User: A phenylalanine stands out from a helix of my target, a DUF6908 domain-containing protein from Halobacteria. How does a 67-residue minibinder engage the site around it?

The target sequence is: MKLEAVQQILEEEGTSIEEMEVNESYSYDGGEAFNDLSIEKVYDNVLSVEQHYTQRMDRMSDPEVRFDVSDPDNWMPIEYRQDPGLYRRDEEDGLEMDDFLKTWDKNLQNQFPAEEVTGGDER

The starting binder is: HITVEELAEWARPKIKLIAELSGLDPEHVRELAQQILYRLLQNVDDEEDKEILEEVVEEVLEEIKNQ

The predicted pose of the binder on its target:
Amino acid sequence: MKLEAVQQILEEEGTSIEEMEVNESYSYDGGEAFNDLSIEKVYDNVLSVEQHYTQRMDRMSDPEVRFDVSDPDNWMPIEYRQDPGLYRRDEEDGLEMDDFLKTWDKNLQNQFPAEEVTGGDER
Amino acid sequence: HITVEELAEWARPKIKLIAELSGLDPEHVRELAQQILYRLLQNVDDEEDKEILEEVVEEVLEEIKNQ
Repeated sequence: MKLEAVQQILEEEGTSIEEMEVNESYSYDGGEAFNDLSIEKVYDNVLSVEQHYTQRMDRMSDPEVRFDVSDPDNWMPIEYRQDPGLYRRDEEDGLEMDDFLKTWDKNLQNQFPAEEVTGGDER
Repeated sequence: HITVEELAEWARPKIKLIAELSGLDPEHVRELAQQILYRLLQNVDDEEDKEILEEVVEEVLEEIKNQ
């Protein structure tokens, strides 16, 4: 399982999970209709995908999922954050969320079509 | 591109996941589901579409309560 929306965005940026440096990130504005999208390589084998919004000057995750991407074709979700106040982690067995990820991927492809949104910042 | 029906189908699995990950805290689930609903309603101008989203969220919360 992986987020095809994210993979397509990285391909349009001319990169891949394997080519990204640690702390390299891409951010996309969701406008008025959608939460913003951030994609970050947080460790050699860990990719963060986050949608977020601002509430009272605070960045709010809705959600953030961190994936073990040691197999770039089979992403294992290991952390989930939903602000305010929900955080779960299981680095050993992963979190069970296949139904959510299928829906999230479909929504991300609609909200952030790769060929329309590319041009994010490289860090 | 995104219809209210698609927004409703997005909300169902997210709320169910939150309930599963929250474990034994159904009040936290309700608080998070209401926040999600408020965010989704900002995408919707049509009053009938707002009622659809509100009904979906309440249906999912009732399902969770009955589990």

Model: The binder's first helix lies across that residue, target F100, while its second helix reaches target P84, L86 and Y53. All structures here are computer models, and every binding outcome is a prediction drawn from them.

User: Would H1S with W10L compromise the binder's hold?

Model: Unlikely; the predicted hold tightens. Position 1 makes no steady contact either way. Leucine at 10 packs against target F100, T103, W104 and N107, just as tryptophan does, so a smaller hydrophobic group seems sufficient. Binder S22 gains a backbone hydrogen bond to target R88, while L32 loses target P84 and L86. Both substitutions enter the working design, with their shares of the gain unknown.

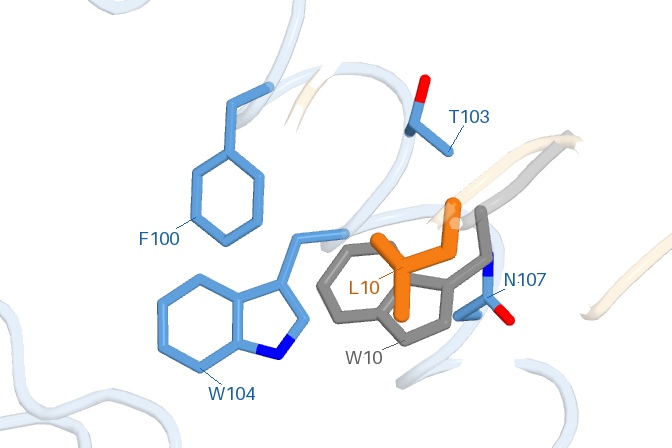
W10L beside target F100, T103, W104 and N107, with the old side chain gray, the new one orange and target residues blue. Each close-up shows one of several predicted models, with close polar atoms joined by dashes; the text goes by what most predictions agree on, which may be fewer bonds.

User: After I2M, how well does it bind?

Model: Probably about as well as before. This loop residue trades target F34 for N107 and Q111, and binder S22 loses its hydrogen bond. The working design keeps isoleucine.

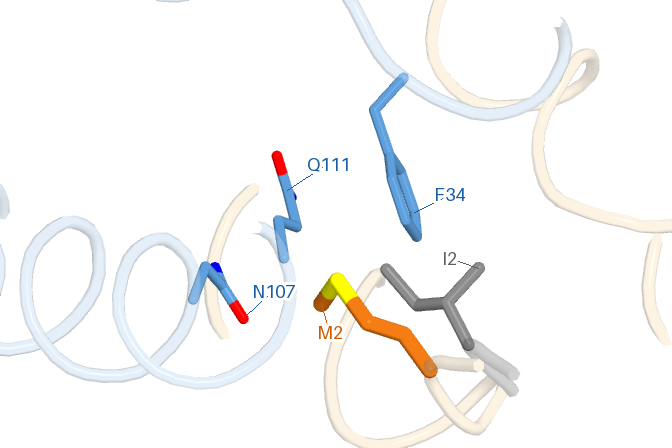
I2M with target F34, N107 and Q111.

User: Do E20K and N43R together strengthen the hold?

Model: Yes, in the prediction. On the first helix, E20 only grazes target E96, whereas lysine hydrogen-bonds to its backbone. On the second, N43 brushes target E32 and A33, whereas the longer arginine packs on A33 and F34 and hydrogen-bonds to N35 and the A33 backbone. Positive charge plausibly suits these acidic loops. Binder L32 also regains its packing, though the S22 bond goes. Both substitutions carry forward.

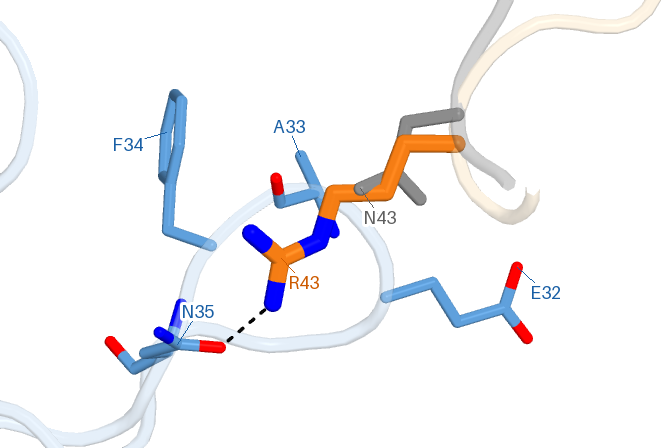
N43R beside target E32, A33, F34 and N35.

User: If the binder carried L7M, would binding get stronger?

Model: Yes, it is expected to, and M7 joins the working design. Neither side chain at this first-helix position steadily touches the target, so contacts don't explain the gain.

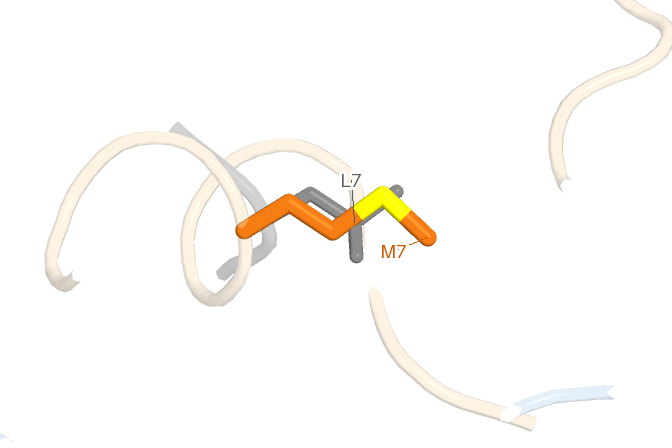
L7M, with no target residue near enough to draw.

User: Does the variant with L21R and Q35D bind more tightly than the working design?

Model: No; predicted binding is far weaker, with no reliable placement on the target. Binder L21 normally packs against target Y80 and R88, with a backbone hydrogen bond to R88. Arginine would put like charges together there. Binder Q35 only skims target P84, but its replacement may contribute too. The pair is dropped.

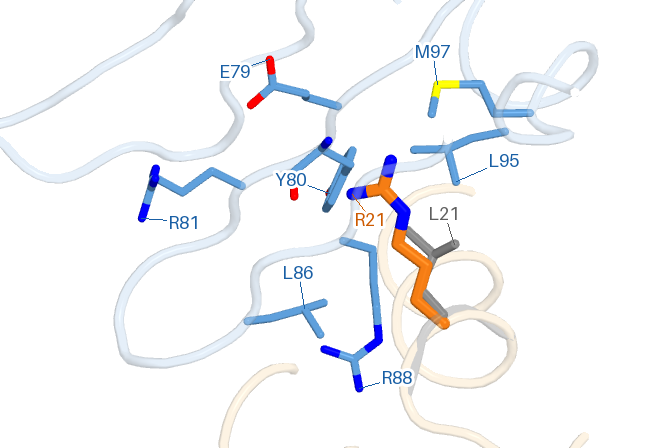
L21R laid onto the earlier design's pose, near target Y80, L86, R88 and M97.

User: Should L17H with L32Y be avoided?

Model: Yes, modelled binding drops sharply, and the pose becomes uncertain. Binder L17 sits among target Y80, M97 and F100, a greasy patch likely to disfavor polar histidine. L32, on the second helix, rests on target Q82, P84 and L86, where tyrosine may fit poorly. Either could be responsible, and both leucines stay.

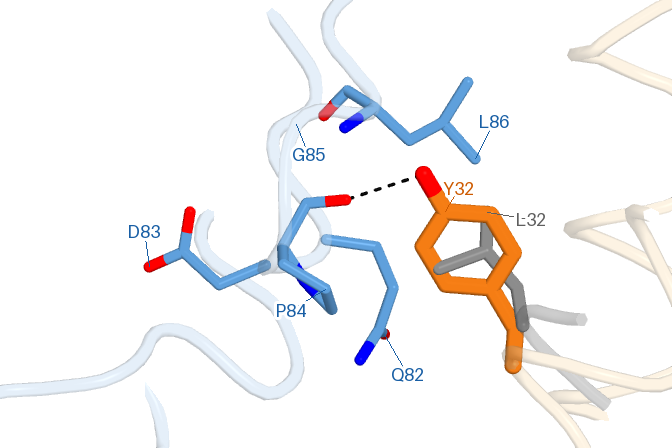
L32Y near target Q82, P84 and L86.

User: Would L21D with I36N compromise the hold?

Model: Yes, likely severely; no dependable pose emerges. Aspartate could in principle pair with target R88, but it cannot offer leucine's nonpolar surface to Y80. Binder I36 has only glancing contact with target D62 and Q82, though a polar replacement might disturb the binder's own fold. Neither is kept.

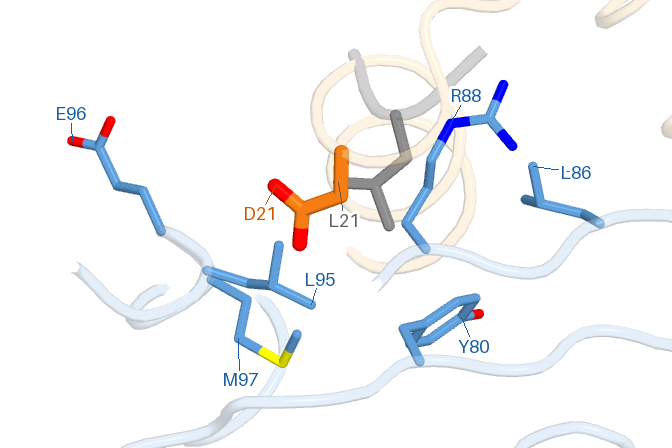
L21D laid onto the earlier design's pose, near target Y80, L86, R88 and M97.

User: After E9D and L21K, how well does it bind?

Model: Probably far less well, again without a trustworthy pose, so the working design stands. Binder E9 packs on target T103 and forms a salt bridge with K106, which a shorter aspartate may struggle to reach. Every charged replacement for L21 accompanies a large predicted loss, suggesting that charge is unwelcome there, though each comes with another substitution.

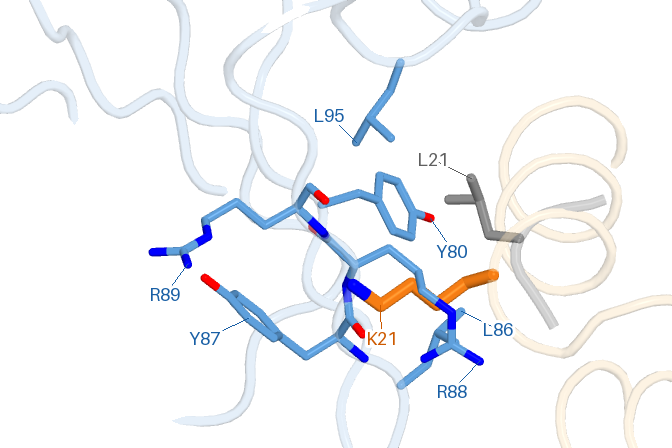
L21K laid onto the earlier design's pose, near target Y80, L86 and R88.

User: Do L21F and L32T strengthen the hold?

Model: No, computed binding gets much weaker. Phenylalanine keeps leucine's contacts and adds target L86, L95 and M97, while binder K20 gains a salt bridge to target E96. However, threonine at 32 loses steady contact with target Q82, P84 and L86, and binder H28 comes off L86. Lost packing along the second helix may outweigh the additions, or the ring may fit badly. Both are discarded.

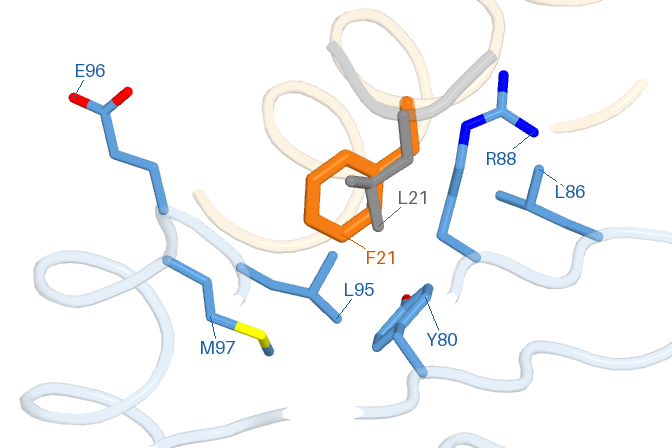
L21F among target Y80, L86, R88, L95 and M97.

User: If the binder carried D45P, would binding get stronger?

Model: No, it is predicted to weaken, so D45 stays. Neither residue in this binder loop has steady target contact, leaving the loss unexplained by the interface.

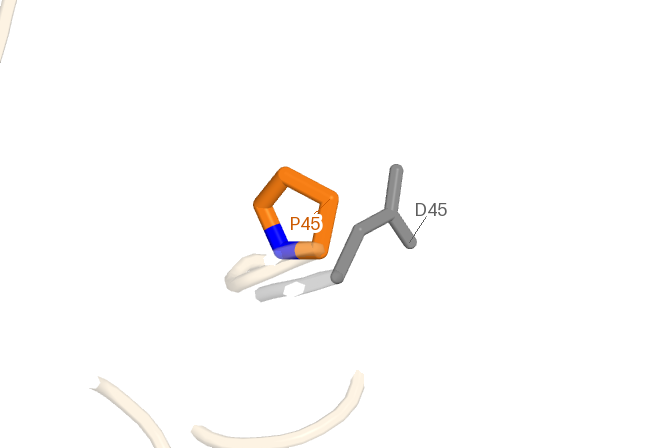
D45P, with no target residue within drawing distance.

User: Does the variant with E6F and L32N bind more tightly?

Model: No; modelled binding is far weaker. Binder E6 only grazes target N107 and N110, whereas phenylalanine packs on F34 and N110 and makes a backbone hydrogen bond with N107. But asparagine at 32 loses leucine's contacts, and binder I2, E9 and H28 lose packing on target F34, T103 and L86, respectively. The parallel with L32T suggests that a small polar residue serves this spot poorly. Neither carries forward.

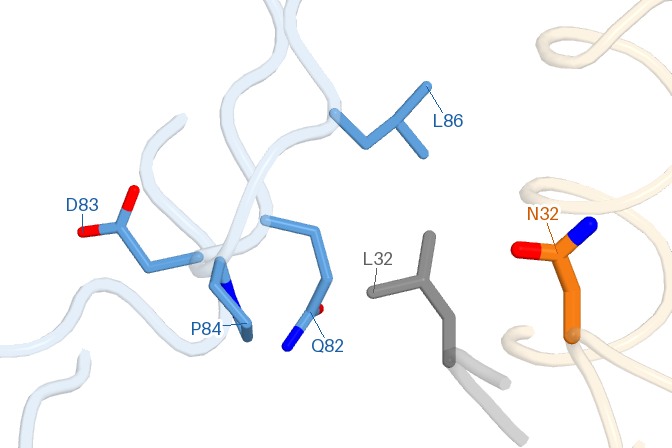
L32N near target Q82, D83, P84 and L86.

User: Should K14Q be avoided?

Model: On its own, yes; predicted binding drops. Binder K14 forms a salt bridge with target D62 and packs on F100. Glutamine keeps the packing and hydrogen-bonds to D62 and Q82, which apparently does not repay the lost charge pair in this setting. The working design is unchanged.

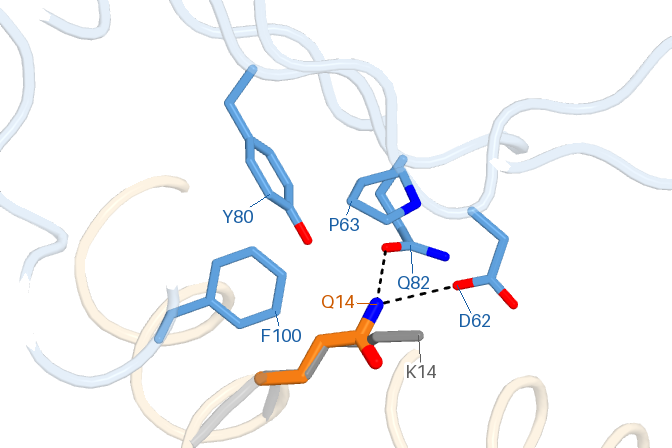
K14Q with target D62, Y80, Q82 and F100.

User: Would K20E with I64V compromise the hold?

Model: Yes, it likely would. Returning to glutamate removes the hydrogen bond to the target E96 backbone and places acid near acid. Binder H28 also loses target L86, although Q35 gains P84. Position 64, on the third helix, has no steady target contact either way. The result fits a useful role for K20 without isolating it, and both substitutions are dropped.

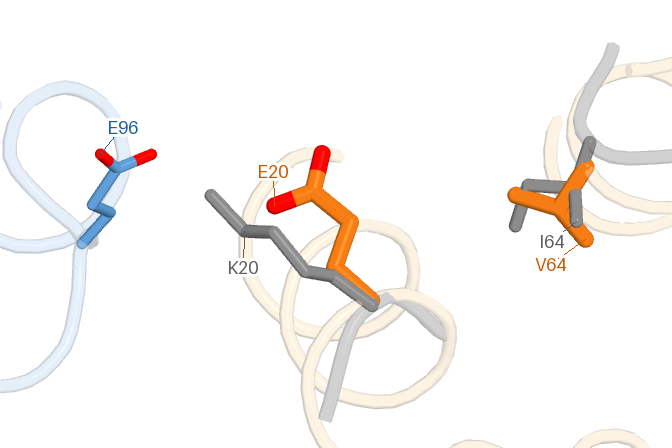
K20E and I64V, with target E96.

User: After P13V and K14Q together, how well does it bind?

Model: Probably far better than before, and both enter the working design. Valine packs on target F100 and T103, as proline does. Q14 gives up the salt bridge but stays on F100 and hydrogen-bonds to target D62, Q82 and now Y80. Binder I18 gains target Y80, and H28 gains G85 and a hydrogen bond to the P84 backbone, while E9 loses T103 and K106.

Since K14Q alone is predicted to hurt, P13V makes the difference between those variants. Proline lacks the amide hydrogen that a helix uses, so replacing it may let the first helix settle better. Whether valine would help alongside lysine is untested.

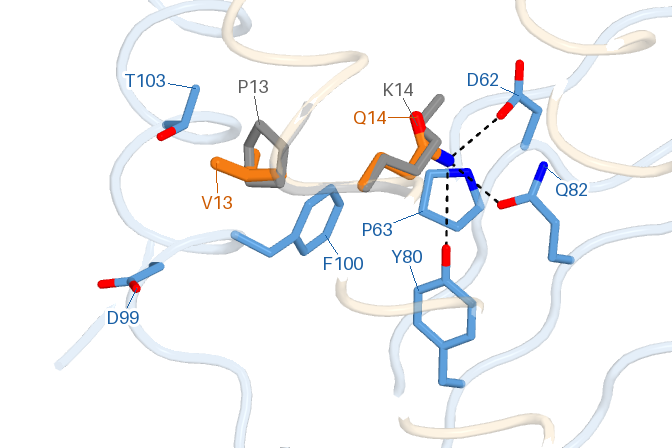
P13V and K14Q beside target D62, Y80, Q82, F100 and T103.

User: Does H28L strengthen the hold?

Model: Yes, according to the model, and it carries forward. This second-helix position loses its hydrogen bond to the target P84 backbone but keeps packing on G85 and L86. A nonpolar side chain seems to suit that surface well enough to outweigh the bond.

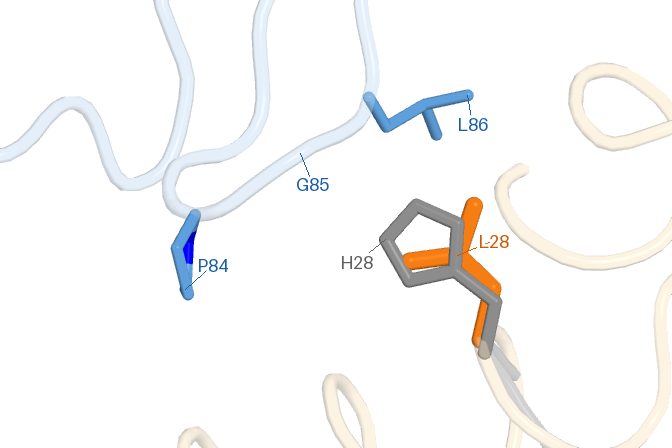
H28L against target P84, G85 and L86.

User: If this working design carried I2M, would binding get stronger?

Model: No, it is expected to stay about the same. Isoleucine now touches target F34 and N107. Methionine adds Q111, but binder Q14 loses its bond to target Y80. I2 stays.

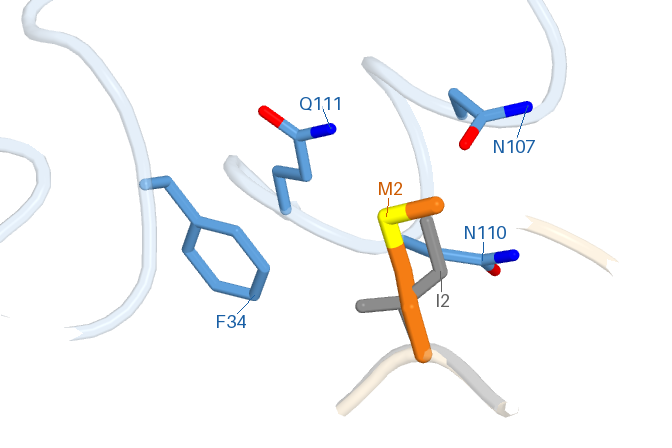
I2M near target F34, N107, N110 and Q111.

User: Does the variant with I2M and E6D bind more tightly?

Model: No, predicted binding is essentially unchanged. Methionine again adds target Q111, while position 6 swaps a hydrogen bond to target N110 for a salt bridge with K106. These look like even trades, and neither is kept.

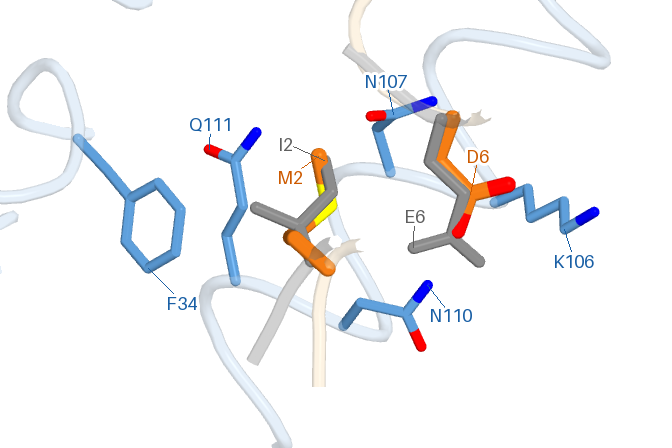
I2M and E6D with target F34, K106, N107, N110 and Q111.

User: Which design is best overall, and what does this target want?

Model: The best carries H1S, L7M, W10L, P13V, K14Q, E20K, H28L and N43R. It has a confidently modelled interface and is predicted to bind far better than the start.

Its sequence is: SITVEEMAELARVQIKLIAKLSGLDPELVRELAQQILYRLLQRVDDEEDKEILEEVVEEVLEEIKNQ

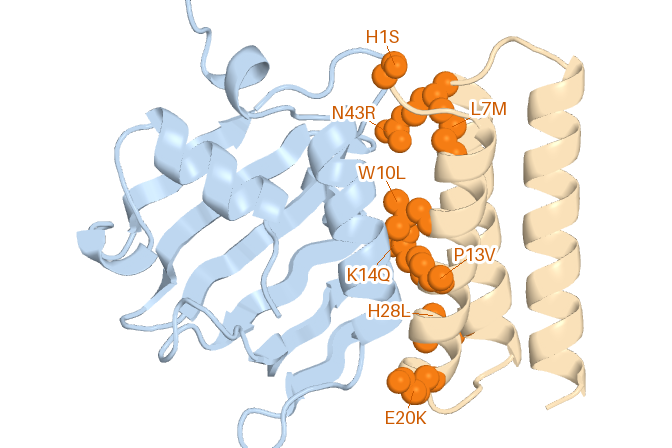
The final complex, with the target pale blue, the binder pale orange and side chains that differ from the start as orange spheres.

The predictions favor an aliphatic face on the first helix: binder L10, V13 and L17 around target F100, then I18 and L21 against Y80. On the second helix, they favor leucines at 28 and 32, covering the target from P84 to L86.

Polar contacts complete the site. Binder Q14 meets target D62, Y80 and Q82, but is favored only alongside V13. K20 reaches the target E96 backbone, R39 rests on Y53, and R43 engages the loop from A33 to N35. Positions 2 and 6 tolerate conservative swaps.

The predictions argue against proline at 45, or at 13 beside Q14. They also caution against charge or an aromatic ring at 21, histidine at 17, glutamate at 20, and small polar residues or tyrosine at 32, although those warnings come from paired substitutions.